The target is a lipocalin-like domain-containing protein from Actinomycetes.

Target sequence: MTIVGEWDVLIKTPIGSLVVTYAFSPDEDGLRGTATLNGETMSLRDISVDGDTVTWQQSVTKPMRLNLEFDVIVTGDQLNGHSRAGRLPRSKVTGTRRG

Starting antibody Fv, numbered sequentially along each chain: VH: QVQLVQSGAEVKKPGSSVKVSCKASGYTFTTDTTHWVRQAPGQGLEWIGYIFLADGDAEYNQKFKDKATITADESTNTAYMELSSLRSEDTAVYYCARVEFFRFYWGQGTLVTVSS VL: DIQMTQSPSTLSASVGDRVTITCSASSSVLFLHWYQQKPGKAPKLLIYTASNLESGVPARFSGSGSGTEFTLTISSLQPDDFATYYCHQSSSAPWTFGQGTKVEVK

Here is the predicted structure of the unmutated complex.
């Protein structure tokens, strides 16, 4: 329930930033989620919730093809954490729940 | 198309300060980074730092940490860089660059000349 | 800081020549870019992420390399290509540029 809803998320990387809309919803077997970037929507993989910690995986193709792993902590209407693409340095992730 | 327009050339005396502006058009400023780069006459390019308006983070090259202050005004889509305690070696063309990953948009440059 | 070293510093060439400029990084970089700069003008992006040609840049420009060694190639030099070229890494702060390579008329 803590991550359920829509989120405006900023991913701050050394090469720039991404503004992504995330939507998490209940599913029969847990959670499902989507990410919308530049008007394109894609499904999240392997969403896991452990207390306030939420992890998932996601693929992007722009600005380059990357498989991202997310690890965030949800505190009320805020989320904070990191994303990681393989062995690259982690990128800061911050988000605010859409009202 | 995104265009960056910088404020005009400045001639300053040593010890004074200058504030250079960089206004973007045709794009929302709130989610991108704006970087500042300088080029002394006949020299290469030096990165000064950047600002990300959405969370207020500015990051500086340590060389410029006590020289430059980078700010932004979201309502006017304008970034600013203030240089303090100017010295003759600060004479350079100062560029702003808006960066969205691999999309780079450069301002026309602002010449700051520091002389007695 | 990641130091970027270009070679050569100056290159004399004729129209039609194949021109090769190299860029060495002091540690591995993923996001390396090439710029062209003419006197009195801002840098112009040619190649992003080692090998991707920027829109509107002529196909005679190409980039290659990874890790610490990168190359910009102009397959057949044209009169418009006499300029200074810079490599640039944006993988980590501080962003760093090579010292530049001036391509001039032989």
């Amino acid at each position: 329930m803590t991550i359920v809803g829509e989120w405006d998320v900023l991913i701050k990387t050394p090469i720039g930033s991404l503004v992504v809309t995330y939507a998490f919803s209940p599913d029969e077997d847990g959670l499902r989620g989507t990410a919308t970037l530049n008007g394109e929507t894609m499904s999240l993989r392997d969403i896991s919730v452990d207390g306030d910690t939420v992890t998932w995986q996601q693929s992007v193709t722009k600005p380059m093809r990357l498989n991202l792993e997310f690890d965030v902590i949800v505190t009320g209407d805020q989320l904070n954490g990191h994303s990681r693409a393989g062995r690259l340095p982690r990128s800061k992730v911050t988000g605010t729940r859409r009202g | 198309q995104v265009q960056l327009v910088q404020s005009g050339a400045e001639v300053k005396k040593p010890g004074s300060s200058v504030k250079v502006s960089c206004k973007a058009s045709g794009y929302t400023f709130t989610t991108d980074t704006t970087h500042w780069v300088r080029q002394a006459p006949g020299q290469g390019l030096e990165w000064i730092g950047y600002i990300f308006l959405a969370d207020g983070d500015a990051e500086y090259n340590q060389k410029f940490k006590d020289k430059a202050t980078i700010t932004a005004d979201e309502s006017t889509n304008t970034a600013y860089m203030e240089l303090s305690s100017l010295r003759s070696e600060d004479t350079a063309v100062y560029y702003c660059a808006r960066v969205e990953f691999f999309r780079f948009y450069w301002g026309q440059g602002t010449l700051v000349t520091v002389s007695s | 800081d990641i130091q970027m070293t270009q070679s050569p510093s100056t290159l004399s060439a004729s129209v039609g020549d194949r021109v090769t400029i190299t860029c060495s990084a002091s540690s591995s970089v993923l996001f390396l870019h090439w710029y062209q700069q003419k006197p009195g003008k801002a840098p112009k992006l040619l190649i992003y992420t080692a090998s991707n040609l920027e829109s509107g840049v002529p196909a005679r420009f190409s980039g290659s390399g990874s890790g610490t060694e990168f190359t910009l190639t102009i397959s057949s030099l044209q009169p418009d290509d006499f300029a200074t070229y810079y490599c640039h890494q944006s993988s980590s702060a501080p962003w760093t540029f090579g010292q530049g390579t001036k391509v001039e008329v032989k």

All structures and binding effects described here are computed predictions, and none has been tested by experiment.

## Round 1

What happens when the starting design takes heavy-chain Y50W and F101I?

The pair ranks worse and is dropped. One substitution enlarges an aromatic side chain in CDR-H2 and the other removes a ring from CDR-H3. Neither design is reliably placed on the target, so contacts cannot explain the result.

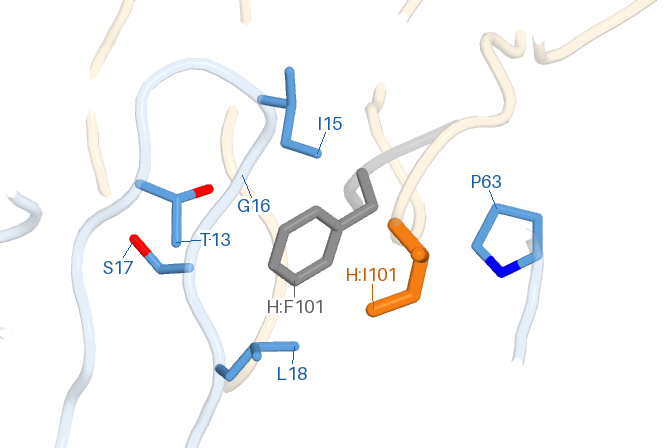
Heavy-chain F101I near target Ile15, Gly16 and Leu18, with the old side chain gray, the new one orange and target residues blue. Only one of the repeated predictions is pictured each time, with dashes for its possible hydrogen bonds; only those that persist from model to model count as bonds in the text.

## Round 2

How does heavy-chain F101W fare alone?

It is predicted to be tolerated, ranking about the same, and the starting design remains the current lead. This CDR-H3 position may accept a larger ring, though both binding modes are uncertain.

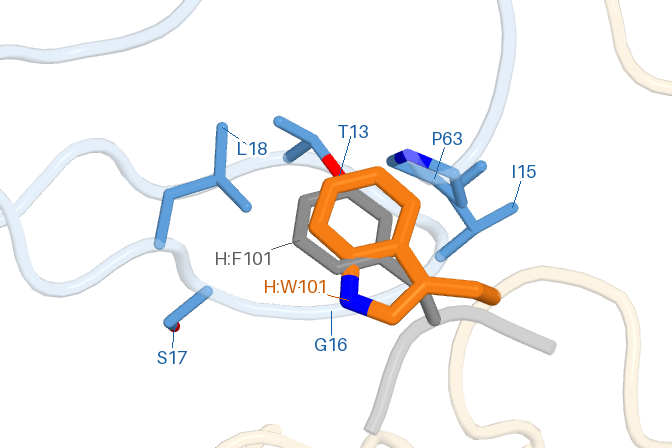
Heavy-chain F101W near target Ile15, Gly16 and Leu18.

## Round 3

What does heavy-chain A54V do in CDR-H2?

Predicted affinity rises, making this the current lead. The antibody now has a credible placement, with its Val54 just grazing target Leu10. Valine offers more nonpolar surface than alanine, but so faint a contact hardly explains the gain.

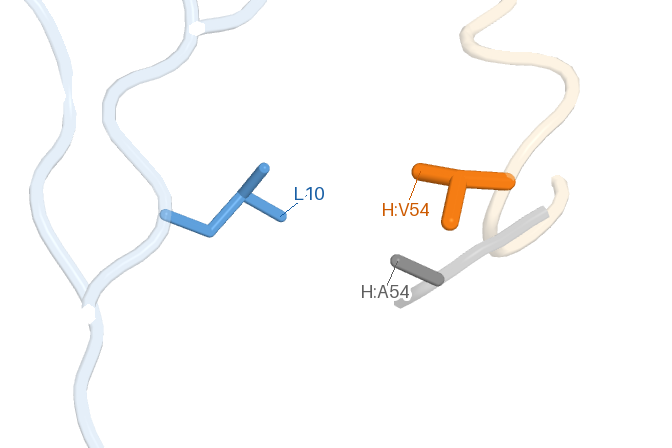
Heavy-chain A54V beside target Leu10.

## Round 4

What follows from heavy-chain H35M in CDR-H1?

The variant ranks far worse. Heavy-chain His35 hydrogen-bonds to the backbone of target Pro14, and with methionine the complex becomes uncertain. Methionine's side chain cannot donate that bond, a likely reason for the drop.

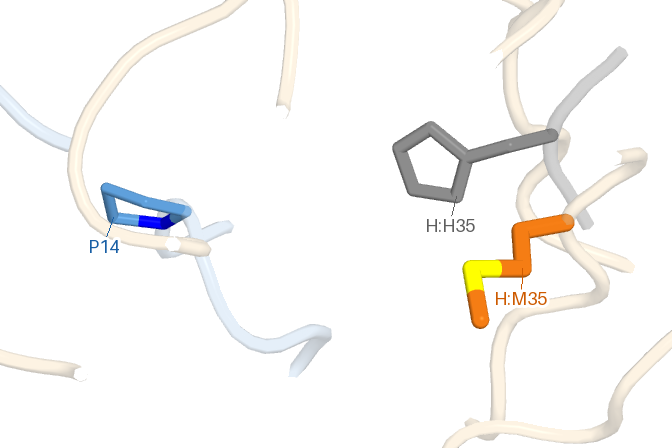
Heavy-chain H35M beside target Pro14.

## Round 5

How do heavy-chain Y50Q and D55L perform together?

They are predicted to be very damaging. In the current lead's CDR-H2, Tyr50 rests against target Pro14 and Asp55 forms a salt bridge with target Lys12. The variant gives up both ring and charge and has no dependable placement. Either loss could be responsible.

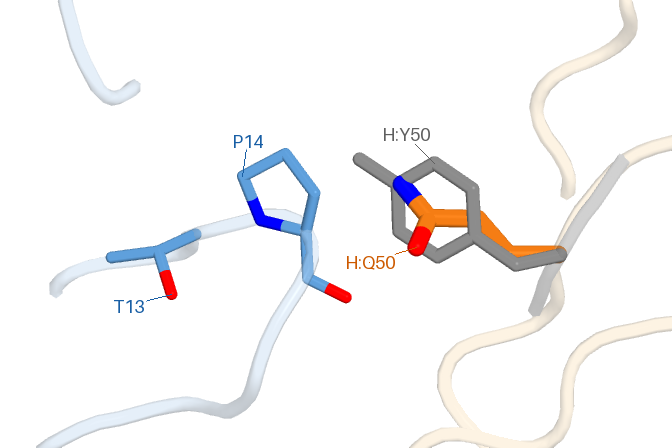
Heavy-chain Y50Q, laid onto the earlier design's pose, near target Thr13 and Pro14.

## Round 6

What about heavy-chain Y50R by itself?

Predicted affinity falls sharply, and the binding mode becomes unclear. Aromatic faces pair well with proline rings, so a flexible, charged arginine is probably a poor replacement against target Pro14.

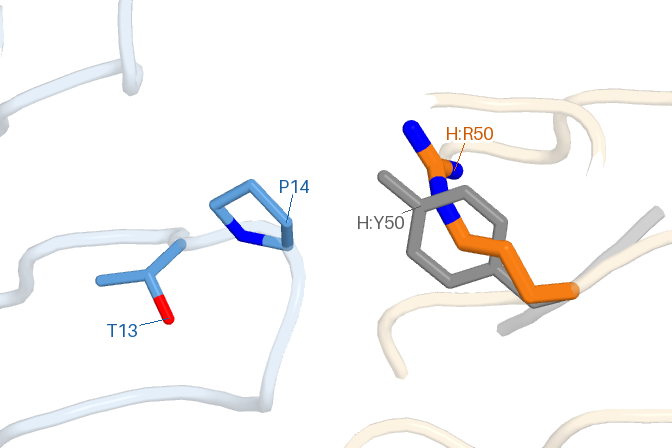
Heavy-chain Y50R near target Thr13 and Pro14.

## Round 7

How does CDR-H3 respond to heavy-chain F101S?

The variant is predicted to bind worse. Heavy-chain Phe101 lies along target Ile15, Gly16, Ser17 and Leu18, with a backbone-to-backbone hydrogen bond to Ile15. Serine leaves the placement uncertain. It could in principle make the same backbone bond, which suggests that the ring's broad surface matters.

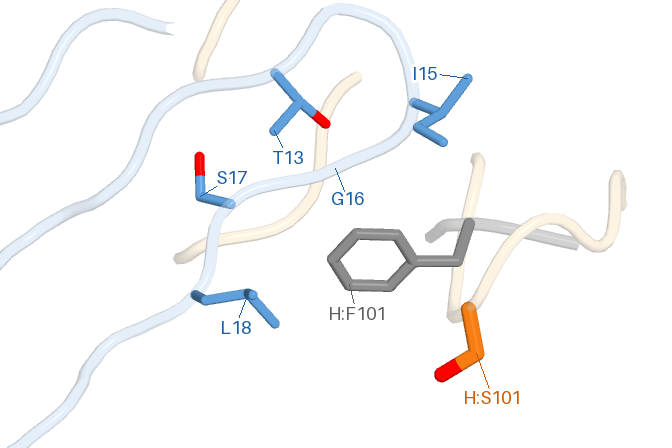
Heavy-chain F101S near target Ile15, Gly16, Ser17 and Leu18.

## Round 8

What comes of pairing heavy-chain T33I with light-chain S91M?

The ranking is essentially unchanged, and neither is kept. In CDR-H1, Ile33 trades threonine's hydrogen bond to the target Pro14 backbone for contact with target Ile15 and Gly16. In CDR-L3, Met91 settles against target Leu88 and Pro89, which serine only skims.

Meanwhile, heavy-chain His35 and Tyr50 lose their hold on target Pro14, and heavy-chain Phe52 leaves target Thr13. The gains and losses may cancel.

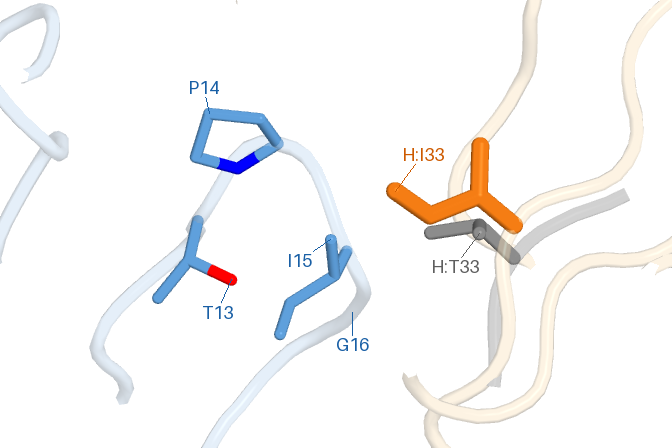
Heavy-chain T33I near target Pro14, Ile15 and Gly16.

## Round 9

What is the effect of heavy-chain F102L in CDR-H3?

It ranks worse. Phenylalanine spans target Ile15 and Pro63, whereas leucine reaches only Pro63. Heavy-chain Thr33 also loses its hydrogen bond to target Pro14, so the ring may help hold that target loop in place.

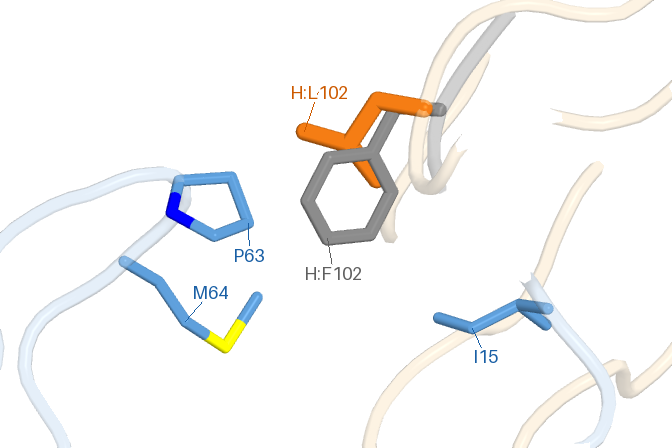
Heavy-chain F102L near target Ile15, Pro63 and Met64.

## Round 10

How does heavy-chain Y50F fare alongside light-chain S91D?

The pair is predicted to be advantageous, and both join the current lead. Heavy-chain Phe50 keeps the contact with target Pro14 without tyrosine's hydroxyl, and heavy-chain Thr33 now nestles against that proline too. Light-chain Asp91 meets target Leu88 more fully than serine does, although a carboxylate is no obvious partner for leucine. Neither substitution can be credited alone.

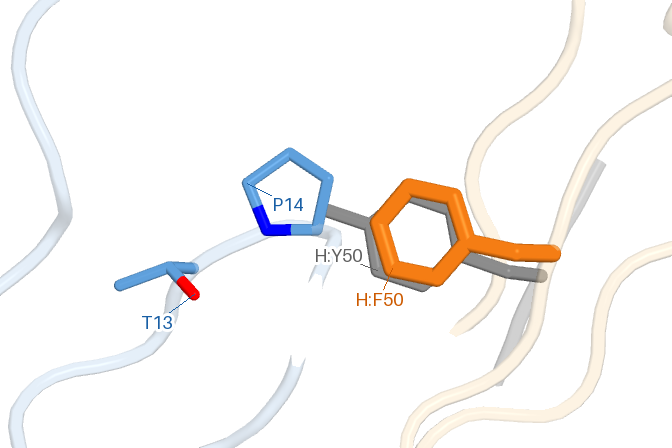
Heavy-chain Y50F near target Thr13 and Pro14.

## Round 11

What do heavy-chain D55Y and D57G do together?

The variant is predicted to bind far worse. Both CDR-H2 aspartates form salt bridges with target Lys12, and without them no reliable complex emerges. Lost charge pairing is a plausible cause, though tyrosine's bulk or glycine's flexibility may contribute.

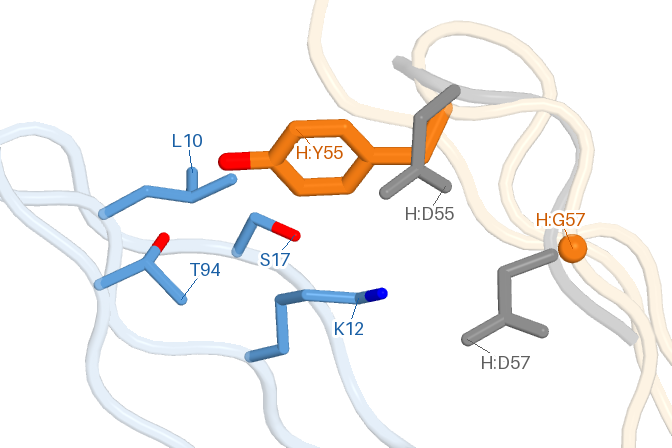
Heavy-chain D55Y and D57G, laid onto the earlier design's pose, near target Leu10, Lys12 and Ser17.

## Round 12

What about heavy-chain D55F with F101L?

This pair ranks far worse, and its placement is uncertain. It removes a salt bridge to target Lys12 along with the ring covering target Ile15, Gly16 and Leu18. Both losses may count, but their shares cannot be separated.

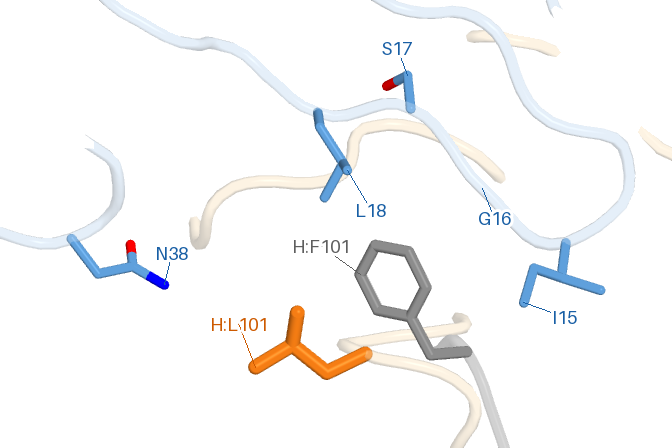
Heavy-chain F101L near target Ile15, Gly16 and Leu18.

## Round 13

What happens when heavy-chain E100R reverses a charge in CDR-H3?

Predicted affinity rises greatly, and the variant becomes the current lead. Arginine, like glutamate, only brushes target Ile15, while heavy-chain Val54 gains contact with target Ser17. These contacts do not explain so large a gain. Altered electrostatics or loop shape are possibilities.

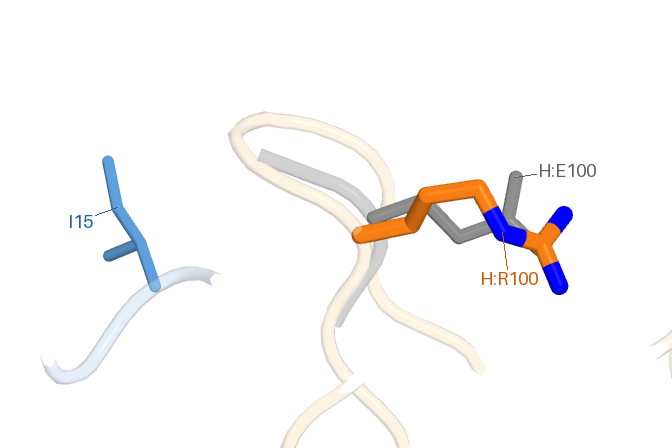
Heavy-chain E100R beside target Ile15.

## Round 14

How does light-chain W95F perform in CDR-L3?

It is predicted to be damaging. Tryptophan covers target Pro14 and Ile15, but phenylalanine reaches only Pro14. Heavy-chain His35 and Val54 also lose packing against target Pro14 and Ser17, respectively. A new contact between light-chain Phe31 and target Leu66 apparently does not compensate.

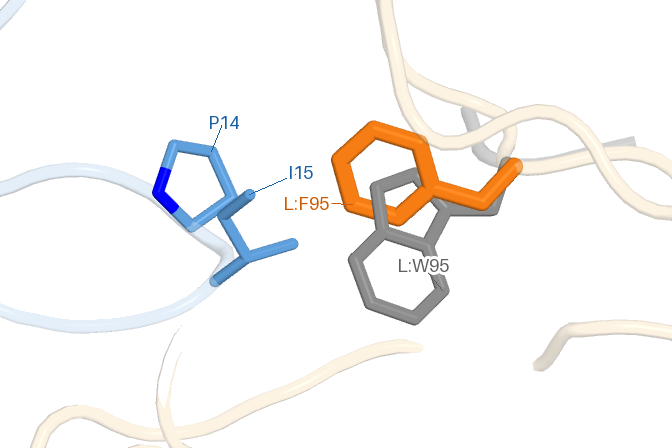
Light-chain W95F beside target Pro14 and Ile15.

## Round 15

What does heavy-chain F52I do in CDR-H2?

Predicted affinity falls steeply. Phenylalanine lies against target Lys12 and Thr13, and isoleucine retains only Lys12. Light-chain Trp95 also parts from target Pro14 and Ile15, and heavy-chain Val54 from target Ser17. The flat ring may therefore help seat the target across both chains.

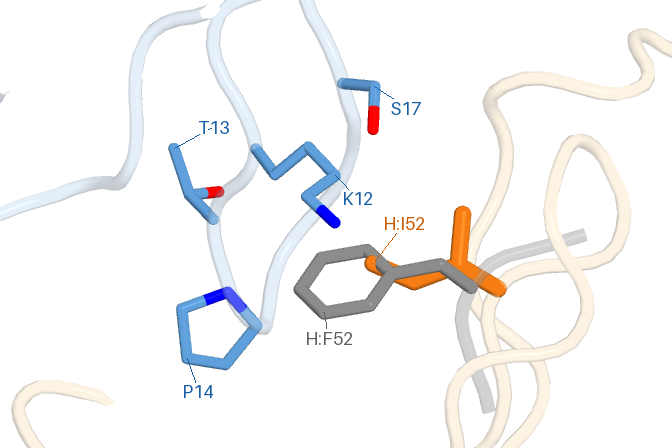
Heavy-chain F52I near target Lys12, Thr13 and Pro14.

## Round 16

What results from heavy-chain V99I with light-chain Y48W?

The pair ranks better and is carried into the current lead. In CDR-H3, Ile99 keeps valine's contact with target Ile15 using a larger nonpolar side chain. In the light-chain framework, Trp48 reaches target Pro63, where tyrosine has no lasting contact.

Heavy-chain Phe101 also regains target Ser17, while light-chain Leu30 leaves target Leu88. Fuller hydrophobic packing may explain the gain, through either substitution or both.

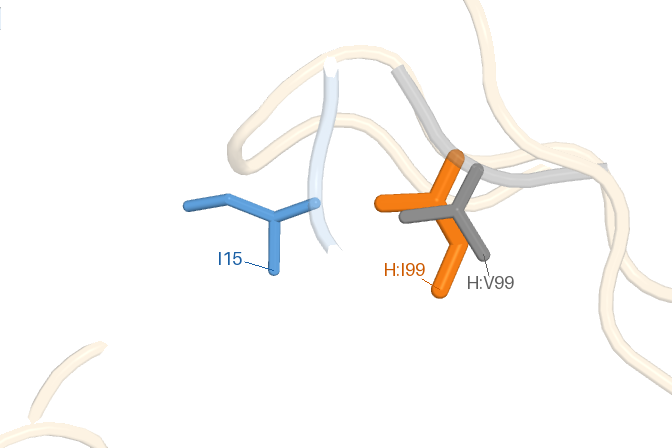
Heavy-chain V99I beside target Ile15.

## Round 17

How do heavy-chain T31Y and H35A fare in CDR-H1?

They rank far worse and are dropped. Heavy-chain Tyr31 keeps threonine's backbone bond and packing with target Ser17 and adds target Leu10 and Val19, but heavy-chain Ala35 loses histidine's hydrogen bond and packing with target Pro14.

Elsewhere in the heavy chain, Phe52 gains target Pro14, Asp55 adds packing against target Lys12, and Val54 leaves target Ser17. Given round 4, losing the histidine is the likelier cause, though it is not isolated here.

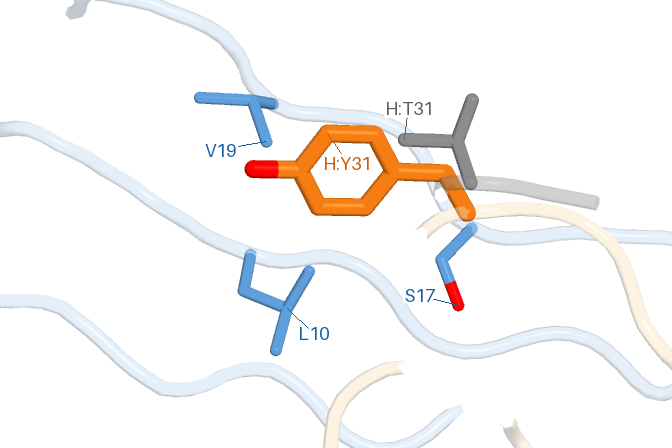
Heavy-chain T31Y near target Leu10, Ser17 and Val19.

## What the predictions favor

The best design is that of round 16, which ranks far better than the start and has a confidently modeled interface. It carries heavy-chain Y50F, A54V, V99I and E100R, with light-chain Y48W and S91D.

Its sequence is: VH: QVQLVQSGAEVKKPGSSVKVSCKASGYTFTTDTTHWVRQAPGQGLEWIGFIFLVDGDAEYNQKFKDKATITADESTNTAYMELSSLRSEDTAVYYCARIRFFRFYWGQGTLVTVSS VL: DIQMTQSPSTLSASVGDRVTITCSASSSVLFLHWYQQKPGKAPKLLIWTASNLESGVPARFSGSGSGTEFTLTISSLQPDDFATYYCHQSDSAPWTFGQGTKVEVK

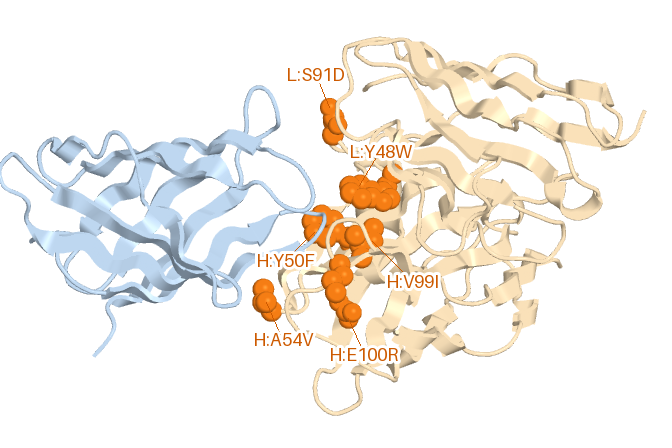
The final complex, with the target pale blue, the binder pale orange and side chains that differ from the start as orange spheres.

What, then, does this target want from a binder?

The predictions favor enclosing the target's Pro14 and Ile15 loop in rings and nonpolar side chains: heavy-chain Phe50, Ile99, Phe101 and Phe102, and light-chain Trp95. They also favor hydrogen bonds to the target backbone, from the side chains of heavy-chain Thr33 and His35 and the backbones of heavy-chain Thr31 and Phe101. Target Lys12 appears best served by acidic heavy-chain Asp55 and Asp57, with the ring of heavy-chain Phe52 alongside.

Around this core, heavy-chain Val54 meets target Leu10 and Ser17, while light-chain Leu30, Phe31, Trp48, Thr49 and Asp91 cover the patch formed by target Pro63, Met64 and Leu88. Arginine is strongly preferred to glutamate at heavy-chain position 100, for reasons the contacts leave open.

The predictions argue against replacing heavy-chain His35, removing or shrinking the core aromatic rings and, on the evidence of paired substitutions only, removing the acids that face target Lys12. Extra contacts at the rim are not expected to make up for a looser hold on the target's central loop.